# A nanobody against ferrous iron transport protein A

How can an antibody loop grip a surface made of exposed backbone, small hydrophobic side chains and scattered charges? That was the problem posed by this site on ferrous iron transport protein A from Bacillota, where strands, a short loop and helices meet. All structures and binding changes here were computed rather than measured, reflecting a model's assessment of each interface.

Target sequence: MTLDLIKRGQCFKINRIDNETVRSQAIRFGIAEGEWLTCEEVVPAGPIVIRKNRQQIAMGRQLAKEISISLN

Starting nanobody: DVQLVESGGGLVQAGGSLRLSCAASGFTFSSYSMYWGRQAPGKGREWVSGIESGDGSTAYASSVKGRFTISRDNAKNTLYLQMNNLKPEDTALYYCVKGSDNDNILYSYTGGLFYWGQGTQVTVSS

Predicted starting complex, target first:
């Protein structure tokens, strides 16, 4: 599944980020394929917010669609 | 400067309706996704509804879906929230919220992404 379908409070693992621009931005926040993260917030018709350690990172729905994830 | 002025709140009996308005200025209204948030007494802020700038797609929190309708009038720079079948649990300060136009990047959520208005009080009596 893709990250845009995540619900608040769900834990997920990043399987793959195929888009090089998105992957480069994720690396700048210390986010890599294979990491387990938590969805902090889902803004209705708005950004997806994920949490890594103490950081809260937001992204638009179109960006989130390009991030492949697994739940649990 | 960005200004968001909410209106239309008030006291209403359960089962009643209210229509909230938000007059926006200081930015190109049609270019931004807009949202309604609320804060009930003794609780944190929560998202209620949003409407996208592009295709005008809407989404709702599960607690209000089917009862609330978000809309916008880009010609009047105004955001609306039609609230039907109001419940005491809907009692809250309701905020108009402007989103960011940076949908194509990752960014810090706490970095000033959203502009919140002053809020309009909605009180639903049982």
């Amino acid at each position: 599944m893709t990250l845009d379908l995540i619900k608040r409070g769900q834990c997920f693992k990043i399987n793959r980020i195929d888009n090089e621009t998105v992957r480069s931005q994720a690396i700048r926040f210390g986010i890599a394929e294979g990491e387990w993260l938590t969805c902090e917030e889902v803004v209705p018709a708005g950004p997806i917010v994920i949490r890594k350690n103490r950081q809260q990172i937001a992204m638009g729905r179109q960006l989130a669609k390009e991030i492949s994830i697994s739940l649990n | 400067d960005v200004q968001l002025v909410e209106s239309g709140g008030g006291l209403v009996q359960a089962g009643g309706s209210l229509r909230l308005s938000c007059a926006a200025s200081g930015f190109t209204f049609s270019s931004y996704s807009m949202y309604w948030g609320r804060q009930a007494p003794g609780k944190g802020r929560e998202w209620v509804s949003g409407i996208e700038s592009g295709d005008g797609s809407t989404a709702y929190a599960s607690s209000v879906k089917g009862r609330f309708t978000i809309s916008r009038d880009n010609a009047k720079n105004t955001l609306y929230l039609q609230m039907n079948n109001l419940k005491p649990e809907d009692t809250a300060l309701y905020y108009c919220v402007k989103g960011s136009d940076n949908d194509n990047i990752l960014y810090s959520y706490t970095g000033g992404l959203f502009y919140w208005g002053q809020g309009t009080q909605v009180t639903v009596s049982s």

Residues are numbered sequentially along each chain, not by an antibody scheme. At the start, binder Y107 and Y109 in CDR3 paired their backbones with target strand residues A58 and Q56, while binder L106 lay among target Q25, A26, F29, I57, M59 and L63. Binder Y35, W47, E52, A59 and F114 surrounded the target's E41–P47 stretch.

A script chose each round's swaps and applied them to the best design so far, the parent sequence. All swaps were in the binder.

## Round 1: I105G+Y107T+Y109L

Given I105G+Y107T+Y109L, the variant was expected to fall short of the parent sequence in binding. In CDR3, I105 had touched target Q25, and the tyrosines had covered target V49, Q56 and A58. No reliable pose emerged, perhaps because smaller side chains and a flexible glycine left the paired backbone poorly supported.

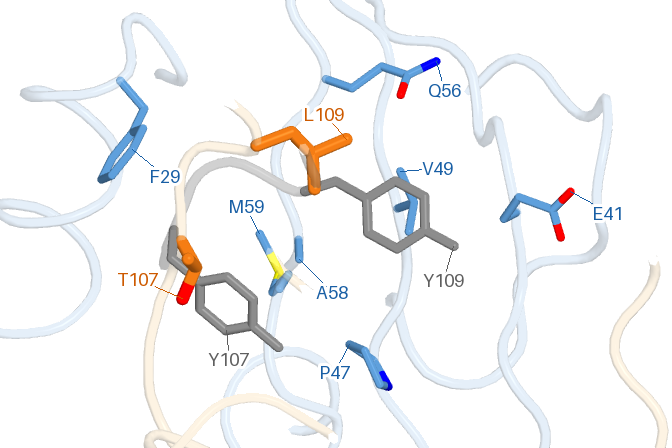
Y109L and Y107T near target V49, Q56 and A58, with old side chains gray, new ones orange and target residues blue. Throughout, dashed lines are the polar contacts of just the one model drawn; the text follows the consensus of the predictions, so the two can differ.

## Round 2: Y35D+T58R

Taken as a pair, Y35D+T58R appeared to disfavor predicted binding strongly. Y35 in CDR1 had rested on target V43 and G46, whereas T58 in CDR2 only grazed target A45. The variant could not be placed confidently. Burying a carboxylate against that nonpolar patch would plausibly be costly.

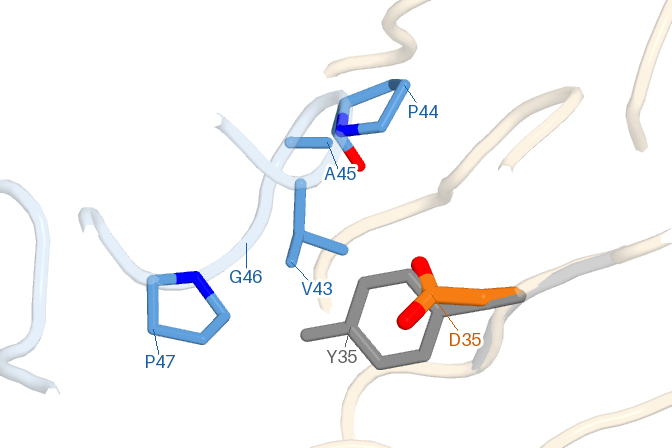
Y35D, overlaid on the parent's pose, near target V43 and G46.

## Round 3: G50S+S108R

With G50S+S108R, the binder was expected to bind far less tightly, and its pose became uncertain. G50 in CDR2 had skimmed target P44 and A45, and S108 in CDR3 had skimmed target F29 and Q56. Either position may have lacked room for its larger replacement.

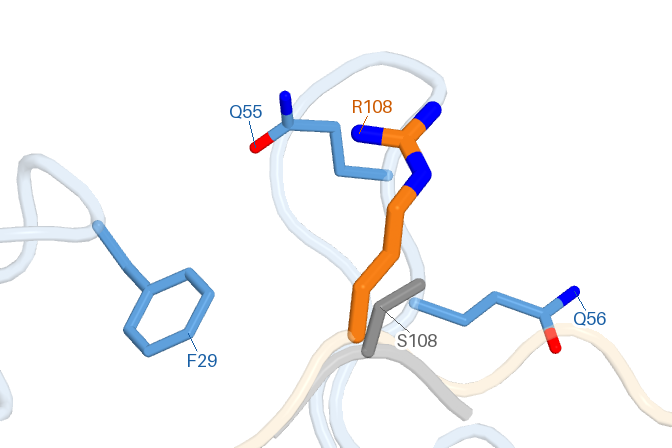
S108R near target F29, Q55 and Q56.

## Round 4: Y35V+E52K+T58Y

Set against the parent sequence, Y35V+E52K+T58Y was far inferior in computed binding. It removed the ring lying on target V43 and G46, and reversed a charge and added bulk beside target A45. Without a dependable pose, these effects could not be separated.

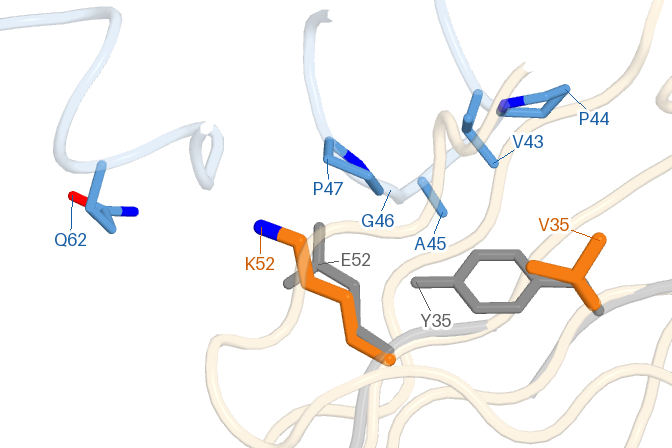
Y35V and E52K, overlaid on the parent's pose, near target V43, A45 and Q62.

## Round 5: Y35I+F114M

Given Y35I+F114M, the variant was expected to bind less well than its parent. Both replacements were hydrophobic, yet no convincing pose remained. Y35 had met target V43 and G46, and F114 in CDR3 had met target P47. Flat rings may suit glycine and proline surfaces better than aliphatic chains do.

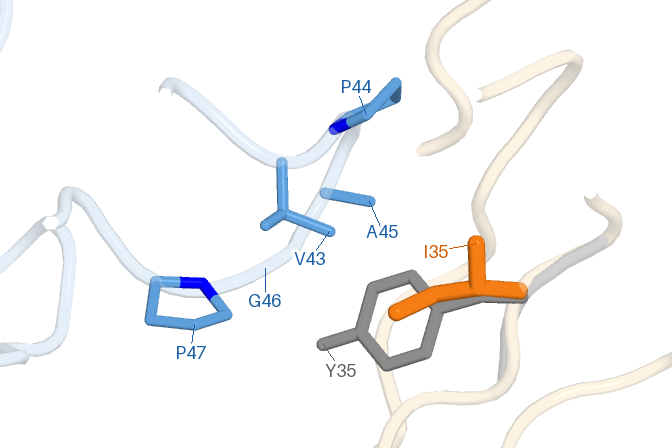
Y35I near target V43, G46 and P47.

## Round 6: S57F+I105R+S108P

Taken together, S57F+I105R+S108P appeared to favor predicted binding, and the variant became the parent sequence. In CDR2, S57 had hardly reached target A45, but F57 lay against both A45 and R61 of the target, and binder E52 gained a salt bridge to R61. P108 turned a glancing contact with target F29 into packing and may have stiffened CDR3. R105 touched target Q25 more lightly than isoleucine had, so the new rings offered the likelier explanation, although no swap was isolated.

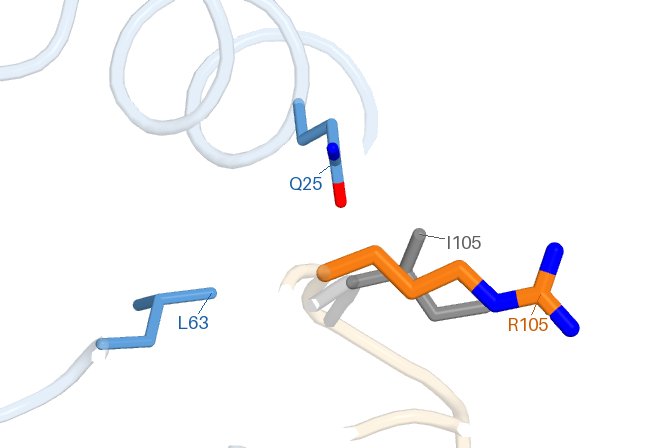
I105R near target Q25 and L63.

## Round 7: E52D+F57L+Y107K

With E52D+F57L+Y107K, the binder was expected to bind much less tightly, and no pose was trustworthy. E52 and F57 had both engaged target R61, and Y107 had covered target A58. The shorter aspartate may have missed its partner, or lysine may have replaced the tyrosine ring poorly.

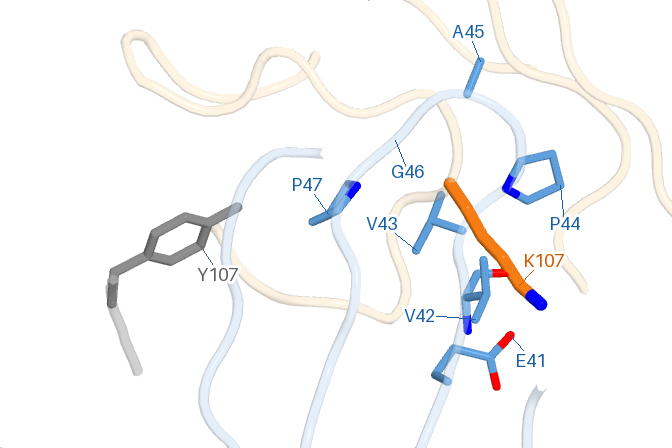
Y107K, overlaid on the parent's pose, with target residues E41 through P47.

## Round 8: F57L+T58S+L106Y

The F57L+T58S+L106Y variant proved far inferior to its parent in modelled binding. L57 lost target R61 and only brushed target A45, S58 had no stable contact, and binder E52 lost its salt bridge and packing. Y106 kept leucine's hydrophobic neighbors and reached target I67, but gave up the backbone hydrogen bond to target Q25. An oversized ring may have displaced the loop.

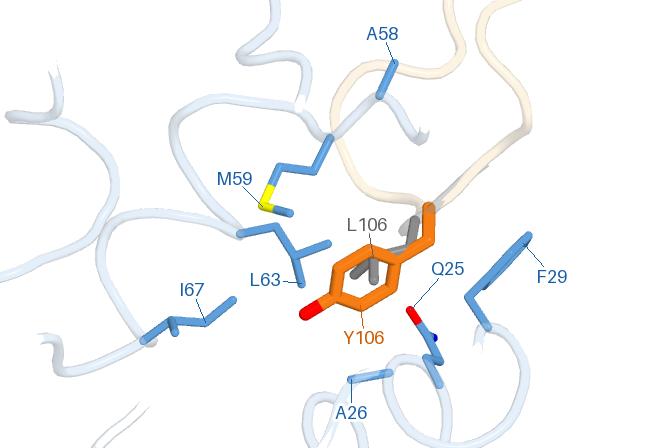
L106Y among target Q25, F29, M59, L63 and I67.

## Round 9: D103S+L113K

Given D103S+L113K, the variant was expected to surpass the parent sequence in binding, and both CDR3 swaps were carried forward. The contacts did not explain the gain. Position 103 grazed target G60 and L63 before and after, and position 113 had no steady partner in either form.

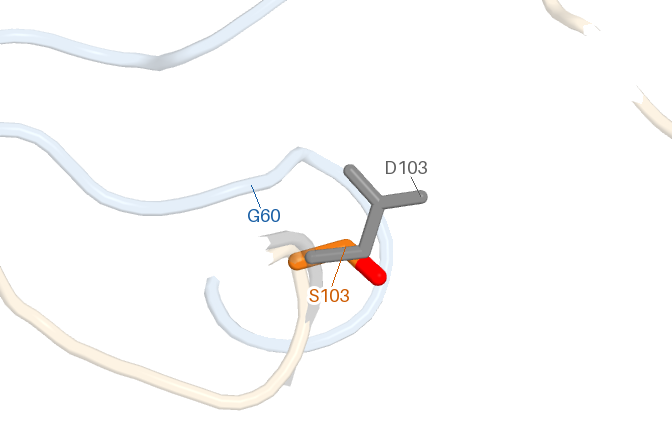
D103S beside target G60.

## Round 10: Y107M+Y109W

Taken jointly, Y107M+Y109W appeared to weaken predicted binding sharply. Both backbone pairings survived, and W109 still covered target V49, Q56 and A58. M107, however, no longer packed on target A58. That loss or the bulk of tryptophan may have been responsible, and backbone pairing alone seemed insufficient.

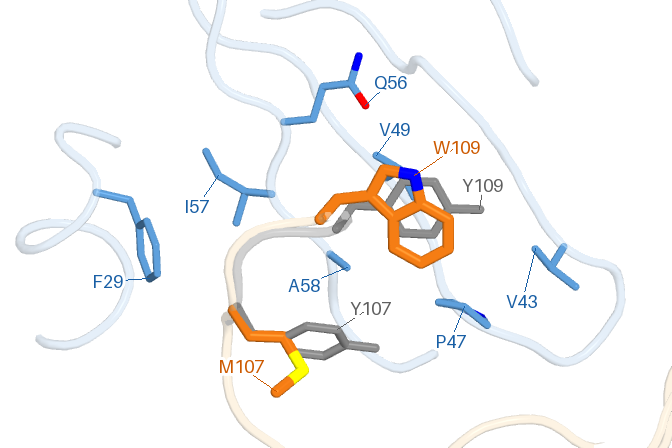
Y109W and Y107M near target V49, Q56 and A58.

## Round 11: I51M+P108H+F114V

With I51M+P108H+F114V, the binder was expected to hold the target far less tightly, and its placement was unresolved. I51 in CDR2 had been marginal to target A45, but P108 and F114 had rested on target F29 and P47, respectively. Disturbing both proline–aromatic pairs was a plausible cause.

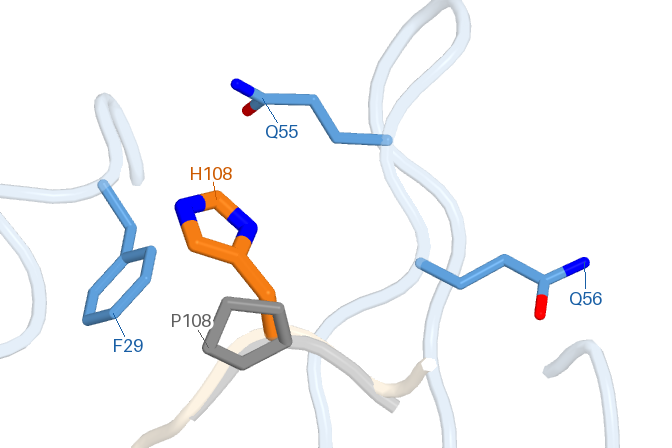
P108H near target F29, Q55 and Q56.

## Round 12: F57L+R105K

Compared with the parent sequence, F57L+R105K was about equal in computed binding and was not kept. K105 retained the charge and most of arginine's light contacts, including target Q25 and L63. L57 again lost target R61, and binder E52 its salt bridge. Unless lysine compensated, those contacts were dispensable here, which shifted suspicion in rounds 7 and 8 toward the swaps accompanying F57L.

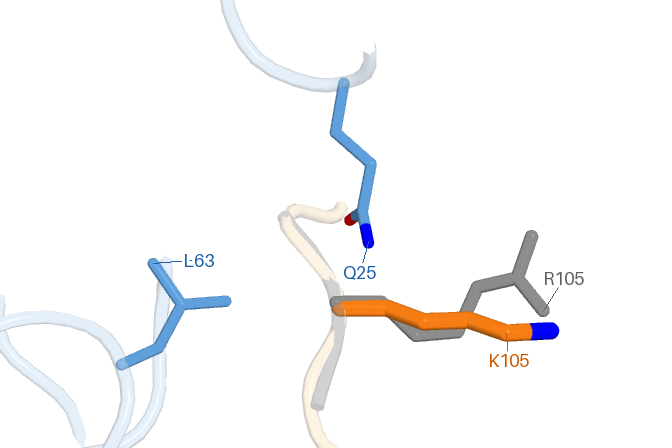
R105K near target Q25 and L63.

## Round 13: I51V+Y109L

Given I51V+Y109L, the variant was expected to trail its parent in binding. V51 grazed target A45 as isoleucine had. L109 kept target V49 and Q56, including the backbone bond, but lost target A58. Binder S103 gained backbone bonds to target Q62 and L63, which apparently did not offset the reduced coverage of the strand.

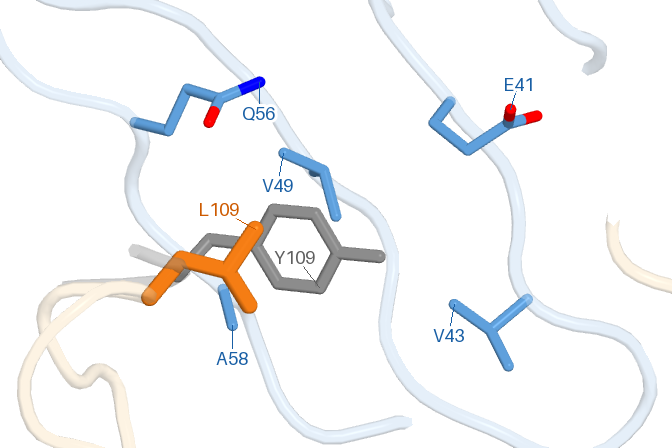
Y109L near target V49, Q56 and A58.

## Round 14: Y35D+A59I

In combination, Y35D+A59I appeared highly unfavorable to predicted binding and yielded no credible pose. Aspartate again replaced the ring over target V43 and G46. A59 in CDR2 had fitted against target P44 and A45, where a branched isoleucine may have been too large.

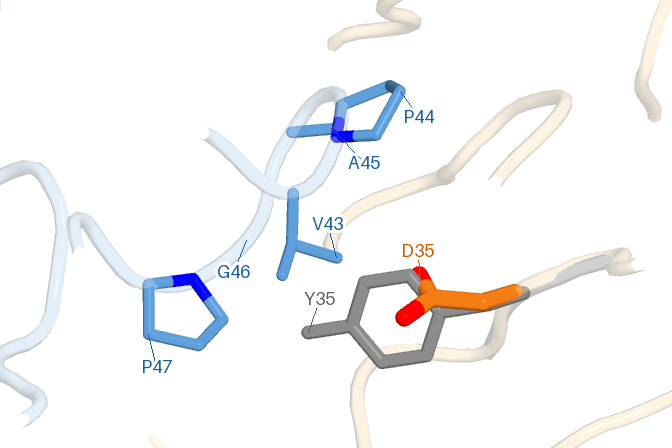
Y35D, overlaid on the parent's pose, beside target V43 through P47.

## Round 15: I51F+N104H+L106I

With I51F+N104H+L106I, the binder was expected to bind far more tightly, and this became the parent sequence. In CDR3, N104 had only skirted target Q25 and L63, whereas H104 made a backbone hydrogen bond to target Q25 and leaned on target Q62. I106 kept its own bond to Q25 and most of the hydrophobic pocket, trading packing on target I57 for Q25. F51 remained peripheral.

Elsewhere, binder E52 gained packing on target R61 and a hydrogen bond to target Q62, and binder D55 formed a salt bridge with R61. The swaps may together have seated both loops better against the target's helices, but none could be credited alone.

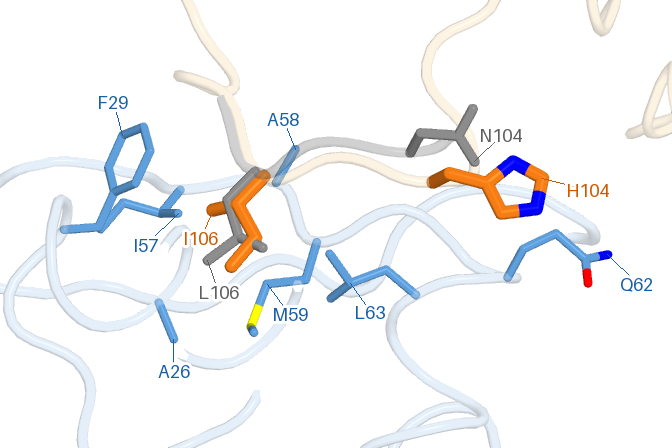
L106I and N104H near target F29, M59, Q62 and L63.

## Round 16: G50Y+F57M+A59L

Against the new parent, G50Y+F57M+A59L was judged far inferior in modelled binding, with no well-defined pose. Methionine replaced the ring on target A45 and R61, while two very small residues facing target P44 and A45 grew considerably. Crowding of that loop seemed likely.

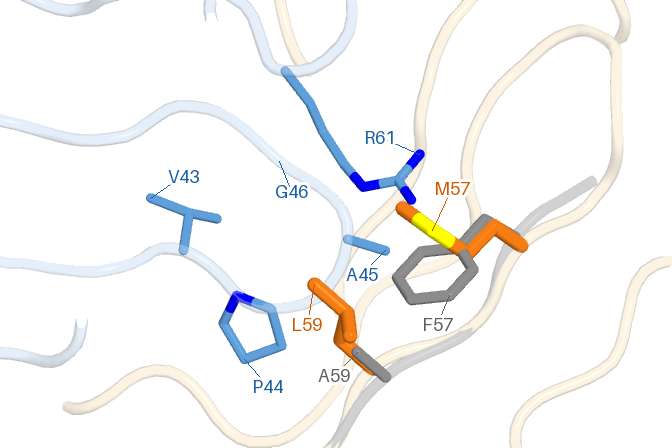
F57M and A59L, overlaid on the parent's pose, near target P44, A45 and R61.

## Round 17: G50S+S103N

Given G50S+S103N, the variant was expected to fall far below the parent sequence in binding, and it could not be positioned reliably. S103 had by now formed backbone bonds with target R61, Q62 and L63, which asparagine may have disturbed. G50S had also featured in round 3, hinting that even serine crowded the space by target P44 and A45.

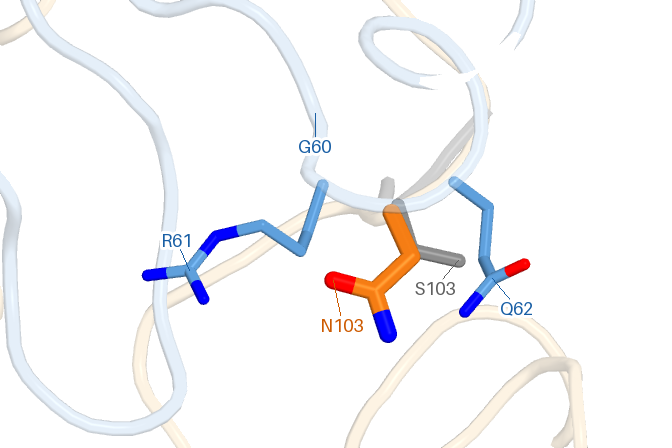
S103N near target G60, R61 and Q62.

## Round 18: E52N+F57N+Y109E

Taken as a set, E52N+F57N+Y109E appeared to undermine predicted binding severely, leaving no secure pose. The asparagines removed a charge and a ring beside target R61. Glutamate replaced a tyrosine that had covered target V43, V49, Q56 and A58, a largely nonpolar surface probably ill suited to a carboxylate.

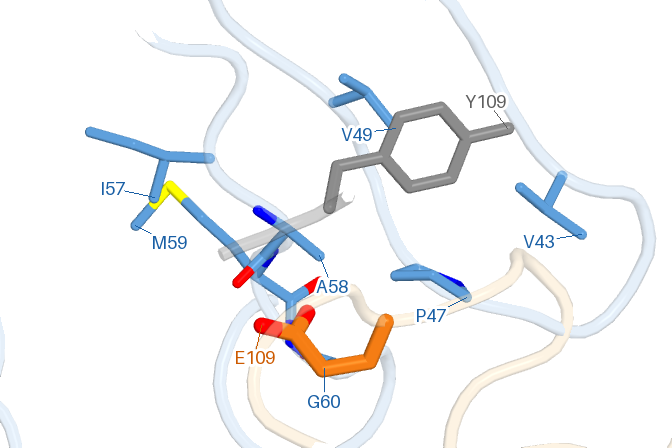
Y109E, overlaid on the parent's pose, near target V43, V49 and A58.

## What the target asked of a binder

The best design came from round 15 and carried I51F+S57F+D103S+N104H+I105R+L106I+S108P+L113K. It had a confidently modelled interface and was predicted to bind far better than the starting nanobody.

Final sequence: DVQLVESGGGLVQAGGSLRLSCAASGFTFSSYSMYWGRQAPGKGREWVSGFESGDGFTAYASSVKGRFTISRDNAKNTLYLQMNNLKPEDTALYYCVKGSDNSHRIYPYTGGKFYWGQGTQVTVSS

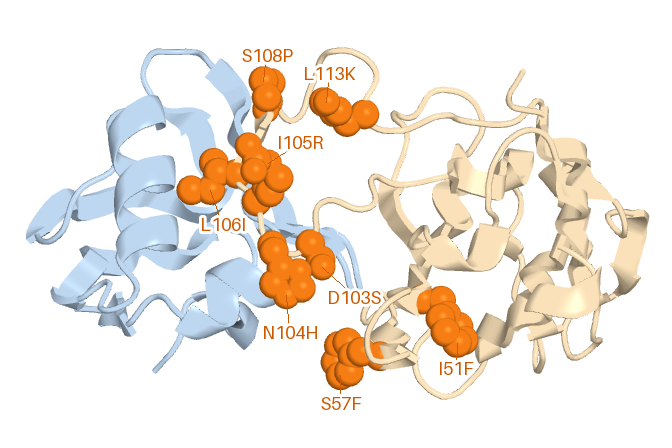
The final complex, with the target pale blue, the binder pale orange and side chains differing from the start as orange spheres.

The predictions favored a CDR3 whose backbone, from 103 to 109, hydrogen-bonded to target Q25, Q56, A58 and G60–L63. Its preferred side chains were serine at 103, histidine at 104, a branched aliphatic residue at 106 among target A26, F29, M59 and L63, and proline at 108 against target F29. Tyrosines at 107 and 109 covered the strand. Position 105 accepted arginine or lysine, although R105 ended near the like charge of target R28.

Around the target's E41–P47 stretch, the predictions favored aromatic Y35, W47 and F114, with small G50 and A59. Target R61 and Q62 were complemented by the binder's acidic E52 and D55, with F57 alongside, although that ring had seemed replaceable in one round.

The changes to avoid, on these predictions, were loss of the rings at 35, 107, 109 or 114, acids at 35 or 109, and added bulk at 50, 59 or 106. Because every round combined swaps, these preferences remained inferences about individual positions.